# Questions at the Interface: A Nanobody Against a Nostocales Transcriptional Regulator

Target, a transcriptional regulator from Nostocales: MAQNIGIEPMHPREFKKIHDTPIYLMHRLSGYPQATITHWLADESSTRYRQPKQHVLNHFGAIHRLLSSI

Starting nanobody, numbered sequentially along the chain: QVQLQESGGGLVQAGGSLRVSCAASGRSSNVLVMAWFRQAPGKEREFLAAMVTARVKEYGDSVRGRFTISRDYAKNSVDLQLDGLRPEDTAVYYCAASDGLFSLNREENYDYWGQGTQVTVSS

Predicted starting complex, target first:
Amino acid sequence: MAQNIGIEPMHPREFKKIHDTPIYLMHRLSGYPQATITHWLADESSTRYRQPKQHVLNHFGAIHRLLSSI
Amino acid sequence: QVQLQESGGGLVQAGGSLRVSCAASGRSSNVLVMAWFRQAPGKEREFLAAMVTARVKEYGDSVRGRFTISRDYAKNSVDLQLDGLRPEDTAVYYCAASDGLFSLNREENYDYWGQGTQVTVSS
Repeated sequence: MAQNIGIEPMHPREFKKIHDTPIYLMHRLSGYPQATITHWLADESSTRYRQPKQHVLNHFGAIHRLLSSI
Repeated sequence: QVQLQESGGGLVQAGGSLRVSCAASGRSSNVLVMAWFRQAPGKEREFLAAMVTARVKEYGDSVRGRFTISRDYAKNSVDLQLDGLRPEDTAVYYCAASDGLFSLNREENYDYWGQGTQVTVSS
């Protein structure tokens, strides 16, 4: 659920830093393709970088909250 | 589809340390959760530790502070470092894994199980 139910948005880069997870685990947790996640994790000055849309930030925030509550 | 193989069990004196390891193999061996349980003769299976991410770990009350769980995601493996061992830690130690994110300390939430490795702690 992307509505604000007490979930802070989280960039995939921040998620990976906090959880120290490989991209494949981010794929398993989120359902996003590994190639897509790789683009979100590229340096922001790189032509490979793609800025995640708001729903992606909300989604990773939700996954983080879920993991914190189990 | 996922096979778990434990290793590293053995005989150790009280106060000693031992490291048990578990490797996951097969298709879809990139599991979400890896965990350790143990069972002594005549007792129920006991939760020891589980790990999802570096930030998301849980320990059973009886082993908190003595046992340390770690995962090697590249090798699809999980280790449990057993320190300060006591005779009551004698048990078969089981590796478990799950593709779901449910309560980590409940054995019914784990889909895959190893055959176990014996740890024996002498006085």

Every structure here is modelled, and every statement about binding rests on computed interface scores, not on laboratory measurement.

## V52K + R55S + L101Q

Q: Two changes fall in the binder's second binding loop, CDR2 (V52K and R55S), and one in the third, CDR3 (L101Q). What does the trio do to the starting design?

A: It makes a much poorer predicted binder, and the starting design stays as the working design. There, V52 grazes the target's L25, L67 and I70, R55 lies against I18 and H19, and L101 rests on L67. The candidate has no reliable modelled placement, so its new contacts can't be read. Lysine and glutamine probably suit those greasy target side chains badly, but the three changes can't be separated.

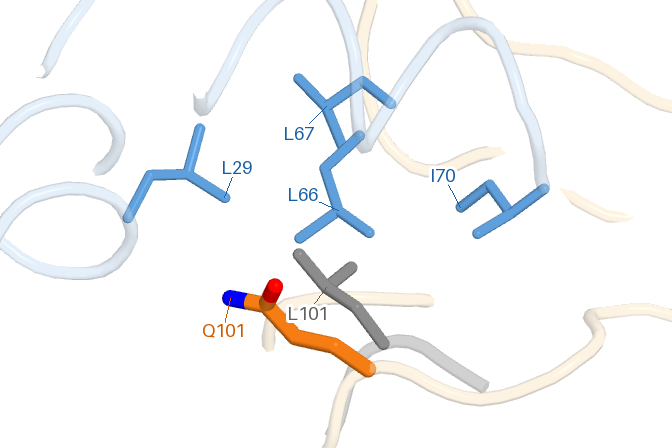
L101Q laid onto the earlier design's pose, with the old side chain in gray, the new one in orange and the target's L29, L66, L67 and I70 in blue. These views use one predicted model apiece and draw its polar contacts as dashes; some don't hold up in repeat predictions, and the text doesn't count them.

## T53D

Q: T53 sits in CDR2. What if its small hydroxyl side chain becomes a negatively charged one?

A: Computed binding goes down sharply, so T53 stays. In the working design it hydrogen-bonds to the target's H19 and also touches T21. With D53 the model finds no placement it can trust. One possible reason is the cost of burying a charge where a small neutral group fitted, though the old contacts alone don't prove it.

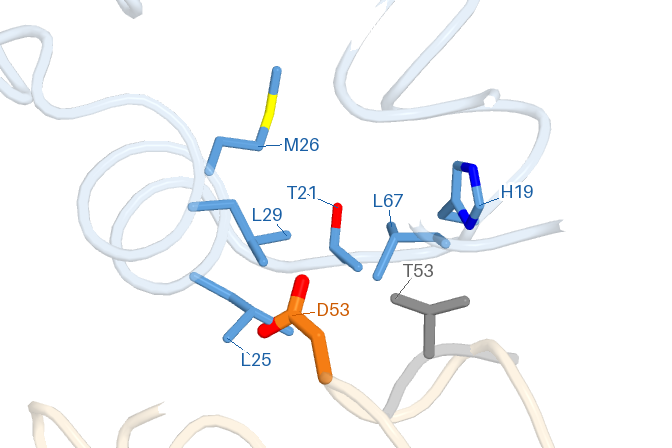
T53D laid onto the earlier design's pose, with the target's H19, T21, L25, M26, L29 and L67.

## L32I

Q: L32 is in CDR1, the first binding loop. Isoleucine has the same atoms in a different arrangement. Can that matter?

A: Yes: the candidate is a better predicted binder, and I32 enters the working design. L32 rests on the target's L29, while I32 rests on R28 instead. Both side chains are greasy and equal in size, so shape is the likely difference: isoleucine branches right beside the backbone. Why contact with R28 should be worth more is not clear from the model.

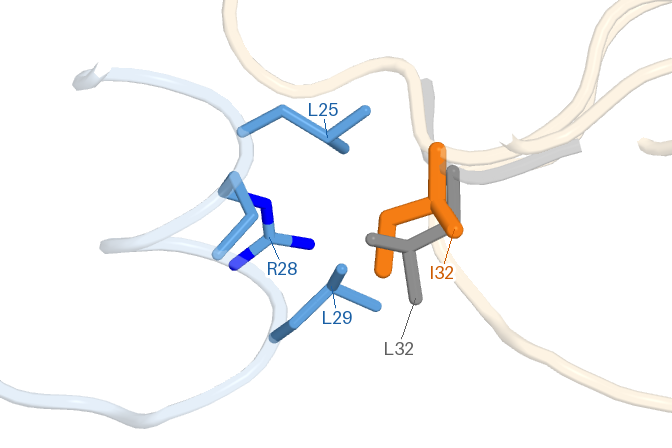
L32I beside the target's L25, R28 and L29.

## V31I + E58Q + D99I

Q: Now one change in each binding loop: V31I in CDR1, E58Q in CDR2 and D99I in CDR3. Two of them remove a negative charge. What follows?

A: Computed binding goes up, and all three are carried forward. The contacts hardly move. V31 grazes the target's Y24 and L25, and I31 grazes only L25. Residue 58 has no steady contact before or after. D99 holds R28 through a backbone hydrogen bond, and I99 keeps it, presumably because that bond doesn't depend on the side chain. The gain belongs to the trio, and the contacts don't say which member earns it.

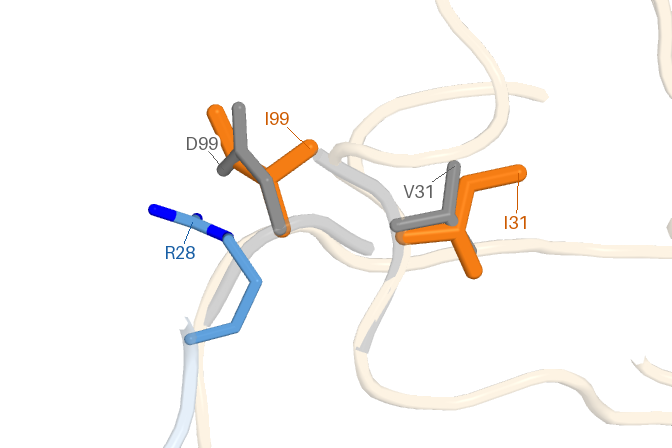
V31I and D99I beside the target's R28.

## S29D + N30D + A54S

Q: Two acids go into CDR1, S29D and N30D, while A54S adds a hydroxyl in CDR2. Does the working design improve?

A: Predicted binding is about the same, so none of the three is kept. D29 still rests on the target's Y24, and D30 keeps the backbone hydrogen bond to R28. S54 keeps A54's backbone-to-backbone bond with H19, and its side chain adds hydrogen bonds to the backbone of I18 and H19. Elsewhere, the binder's L101 loses its contact with L67. That loss may offset the new bonds.

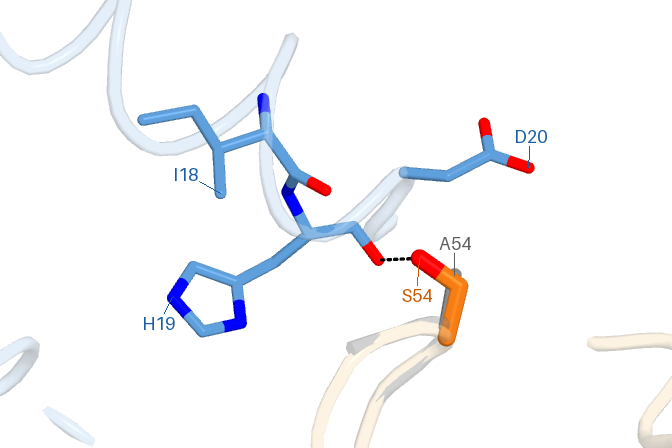
A54S beside the target's I18, H19 and D20.

## L104G

Q: L104 is a large greasy residue in CDR3. What happens when its side chain is removed altogether?

A: Surprisingly little: computed binding holds about level, and L104 stays. The leucine rests on the target's I70, and G104 has no steady contact. Meanwhile the binder's V56 picks up I70 and its L101 picks up L66. These neighbors perhaps make up for the missing side chain.

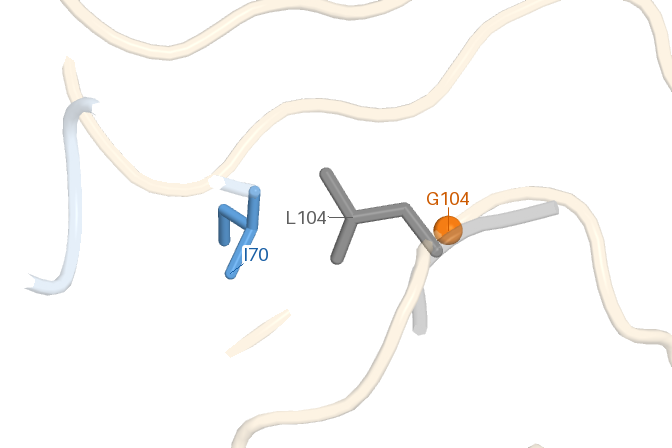
L104G beside the target's I70.

## I32L

Q: Residue 32 in CDR1 returns to leucine, now with the other changes in place. Is the isoleucine still worth having?

A: It seems so, since the candidate is a poorer predicted binder and I32 remains. Leucine touches both R28 and L29 of the target, where isoleucine touches only R28. More contact, then, comes with a weaker prediction. The branch beside the backbone again looks like the relevant difference, though the contact list doesn't show how it helps.

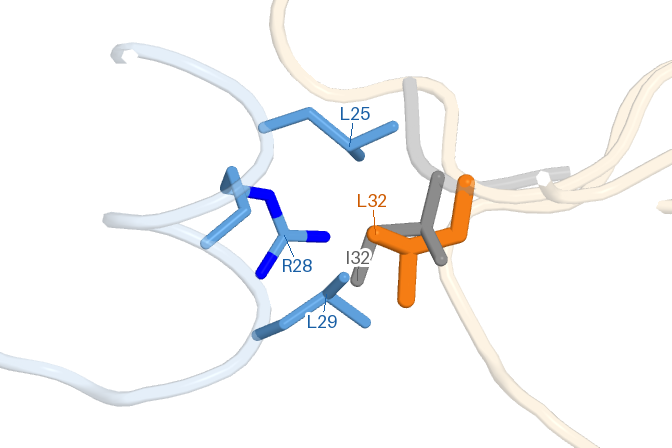
I32L beside the target's L25, R28 and L29.

## L101W

Q: L101 in CDR3 gives way to tryptophan, the largest side chain available. Does extra reach pay?

A: Not noticeably. The candidate is neither a better nor a poorer predicted binder, and L101 stays. The leucine touches the target's L67 and I70; W101 covers those and adds L29 and L66, while the binder's V56 gains I70. Perhaps the wide aromatic ring adds surface without a better fit.

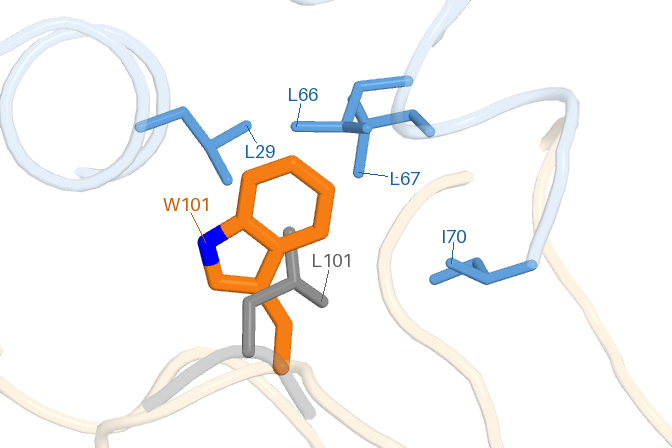
L101W beside the target's L29, L66, L67 and I70.

## V56A

Q: V56 lies in CDR2. What does trimming it to alanine do?

A: This candidate is a far better predicted binder, and A56 joins the working design. A56 still rests on the target's L67, as V56 does. The binder's V52 now reaches L67 too, while its L101 lets go of L67 and I70. The smaller side chain may make room for V52, so that a rearranged contact outweighs the lost ones.

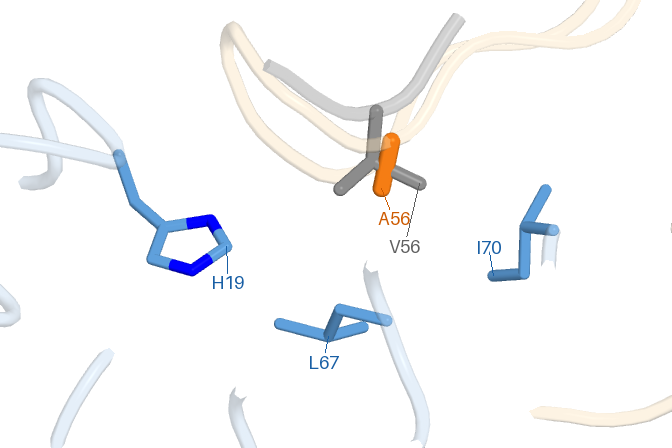
V56A beside the target's H19, L67 and I70.

## R55V

Q: R55 in CDR2 is long and positively charged. Does the working design need that charge?

A: Apparently not, as computed binding is essentially unchanged; R55 is kept all the same. Arginine and valine both rest on the target's I18 and H19. The likely reading is that this contact relies on the greasy part of the side chain more than on its charge.

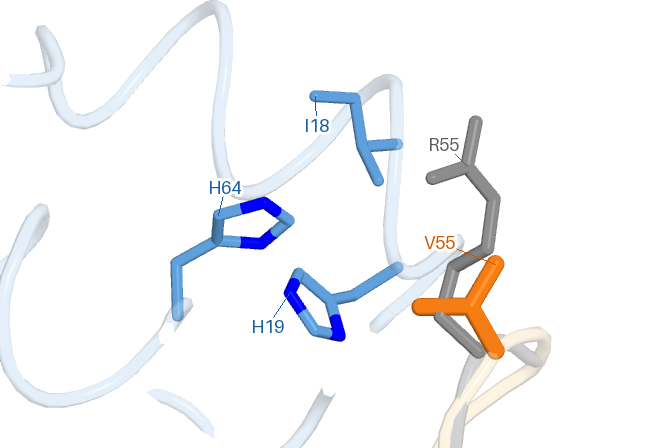
R55V beside the target's I18, H19 and H64.

## S29R + I32L + T53H

Q: S29R and I32L alter CDR1, and T53H puts a bulky ring in CDR2. How does this combination fare?

A: Badly: computed binding goes down by a wide margin, and the working design stands. It has S29 on the target's Y24, I32 on R28, and T53 bonded to H19 and touching T21. The candidate yields no dependable placement. I32L alone has already lowered the prediction, but less severely, so S29R, T53H or the combination probably adds to the harm. Nothing here separates them.

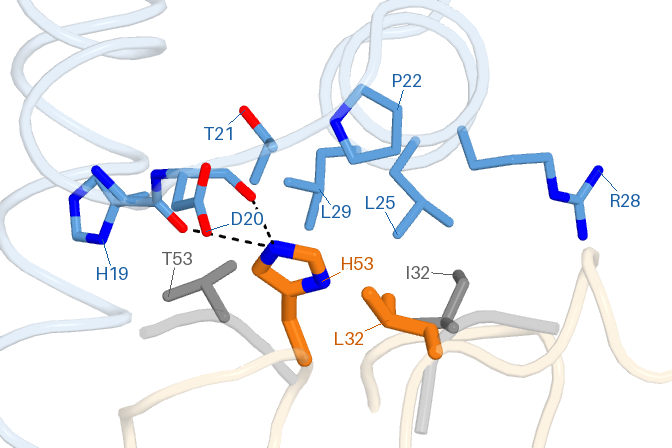
I32L and T53H beside the target's H19, D20, T21, P22, L25, R28 and L29.

## N30E

Q: N30 in CDR1 becomes a glutamate, facing a target surface that includes the positively charged R28. Does opposite charge help?

A: It makes no real difference to predicted binding, and N30 stays. Both residues make the same backbone hydrogen bond to R28, and no new side-chain contact appears. Since the backbone does the work, the side chain probably has little influence.

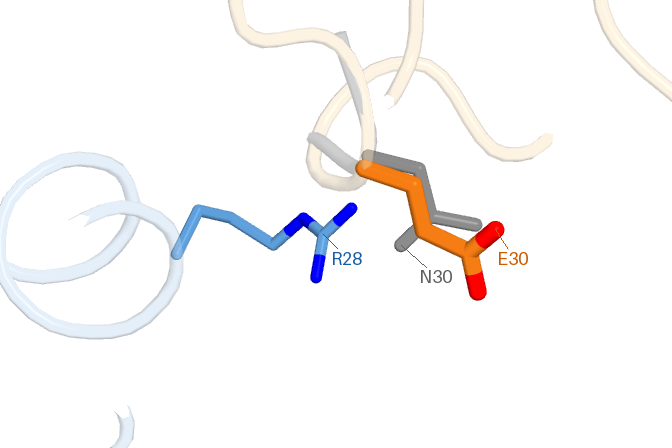
N30E beside the target's R28.

## I32E + A54H + A56W

Q: Three changes arrive together: I32E in CDR1, then A54H and A56W in CDR2. Can the interface absorb them?

A: The candidate is a much poorer predicted binder, and nothing is carried forward. In the working design I32 rests on the target's R28, A54 shares a backbone-to-backbone hydrogen bond with H19, and A56 rests on L67. With all three replaced, the model can't place the binder convincingly. Two small residues become bulky, which may crowd the surface, but the blame can't be divided.

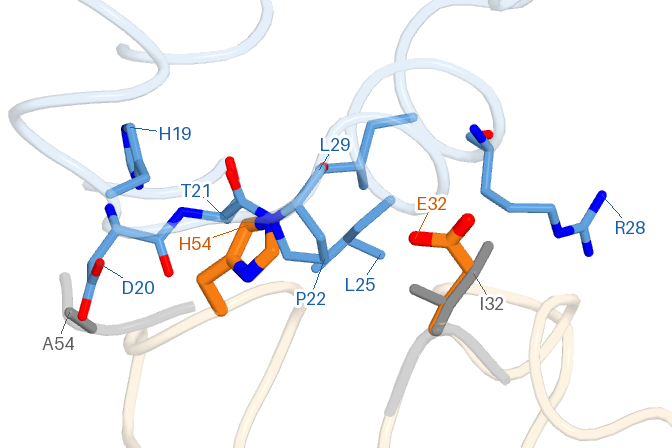
I32E and A54H laid onto the earlier design's pose, with the target's H19, D20, T21, P22, L25, R28 and L29.

## I99T

Q: I99 in CDR3 becomes threonine, which is smaller and more polar. Is the isoleucine essential?

A: The prediction barely moves, so I99 stays without proving essential. T99 keeps the backbone hydrogen bond to the target's R28. As with N30E, a bond made by the backbone can plausibly survive a change of side chain.

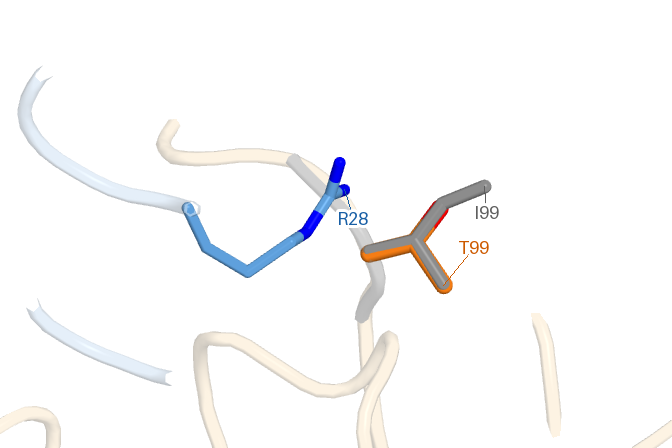
I99T beside the target's R28.

## I32V

Q: Valine keeps isoleucine's branch beside the backbone but is one carbon shorter. Does it serve at position 32 in CDR1?

A: About equally well by computed binding, though I32 is retained. I32 rests on the target's R28; V32 only grazes L25, R28 and L29. That the prediction holds despite lighter contact fits the idea that the branched shape matters here.

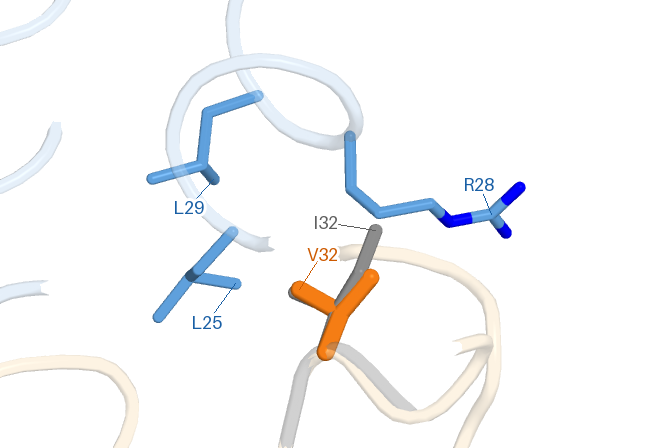
I32V beside the target's L25, R28 and L29.

## I32S + K57R + Q58D

Q: I32S puts a small polar residue in CDR1, while K57R and Q58D alter CDR2. Does the working design tolerate this?

A: No, computed binding goes down steeply, and all three are dropped. S32 merely grazes the target's L25 and R28, where I32 rests on R28. Residues 57 and 58 graze I70 both before and after. The visible loss is therefore at position 32, probably because serine offers little greasy surface, but the new charge at 58 can't be ruled out.

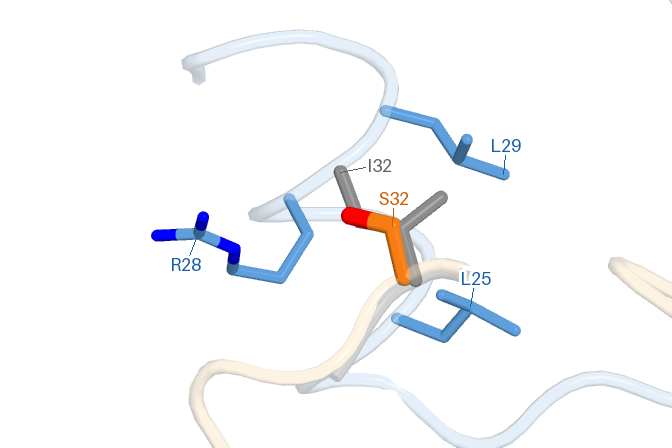
I32S beside the target's L25, R28 and L29.

## The Best Design

The best design is the working design reached with V56A. It differs from the start by V31I, L32I, V56A, E58Q and D99I, and is a far better predicted binder.

Final nanobody: QVQLQESGGGLVQAGGSLRVSCAASGRSSNIIVMAWFRQAPGKEREFLAAMVTARAKQYGDSVRGRFTISRDYAKNSVDLQLDGLRPEDTAVYYCAASIGLFSLNREENYDYWGQGTQVTVSS

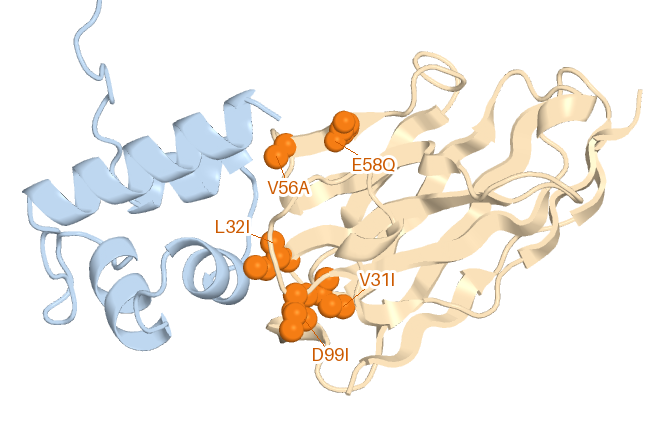
The whole final complex, with the target in pale blue, the binder in pale orange, and the side chains that differ from the start as orange spheres.

## What This Target Wants From a Binder

The predictions favor a branched, greasy side chain at 32, beside the target's R28. Isoleucine and valine score alike, leucine is poorer, and the combinations carrying serine or glutamate do much worse.

Around the target's H19, they favor keeping T53, a small side chain that hydrogen-bonds there. Aspartate alone is very damaging, and histidine appears only in a failed combination. Next to it, 54 suits a small residue: alanine works, and serine is tolerated alongside other changes. At 55, arginine or valine can cover I18 and H19.

Facing the target's L67, a small alanine at 56 is the clearest single gain, with V52 greasy beside it. Tryptophan at 56 and lysine at 52 appear only in combinations that fail. Y73, in the framework between the loops, rests on P22 and L25 and is never varied.

Positions 30 and 99 hold R28 through their backbones, so their side chains look flexible. In CDR3, L104 touches I70, yet glycine scores about the same there, as does tryptophan at 101.

What to avoid, then, is charge at 53, bulk at 56 and polar replacements at 32, the last two with some doubt because those changes came in company. More contact is not a reliable guide either: leucine at 32 and tryptophan at 101 both touch more of the target without improving the prediction.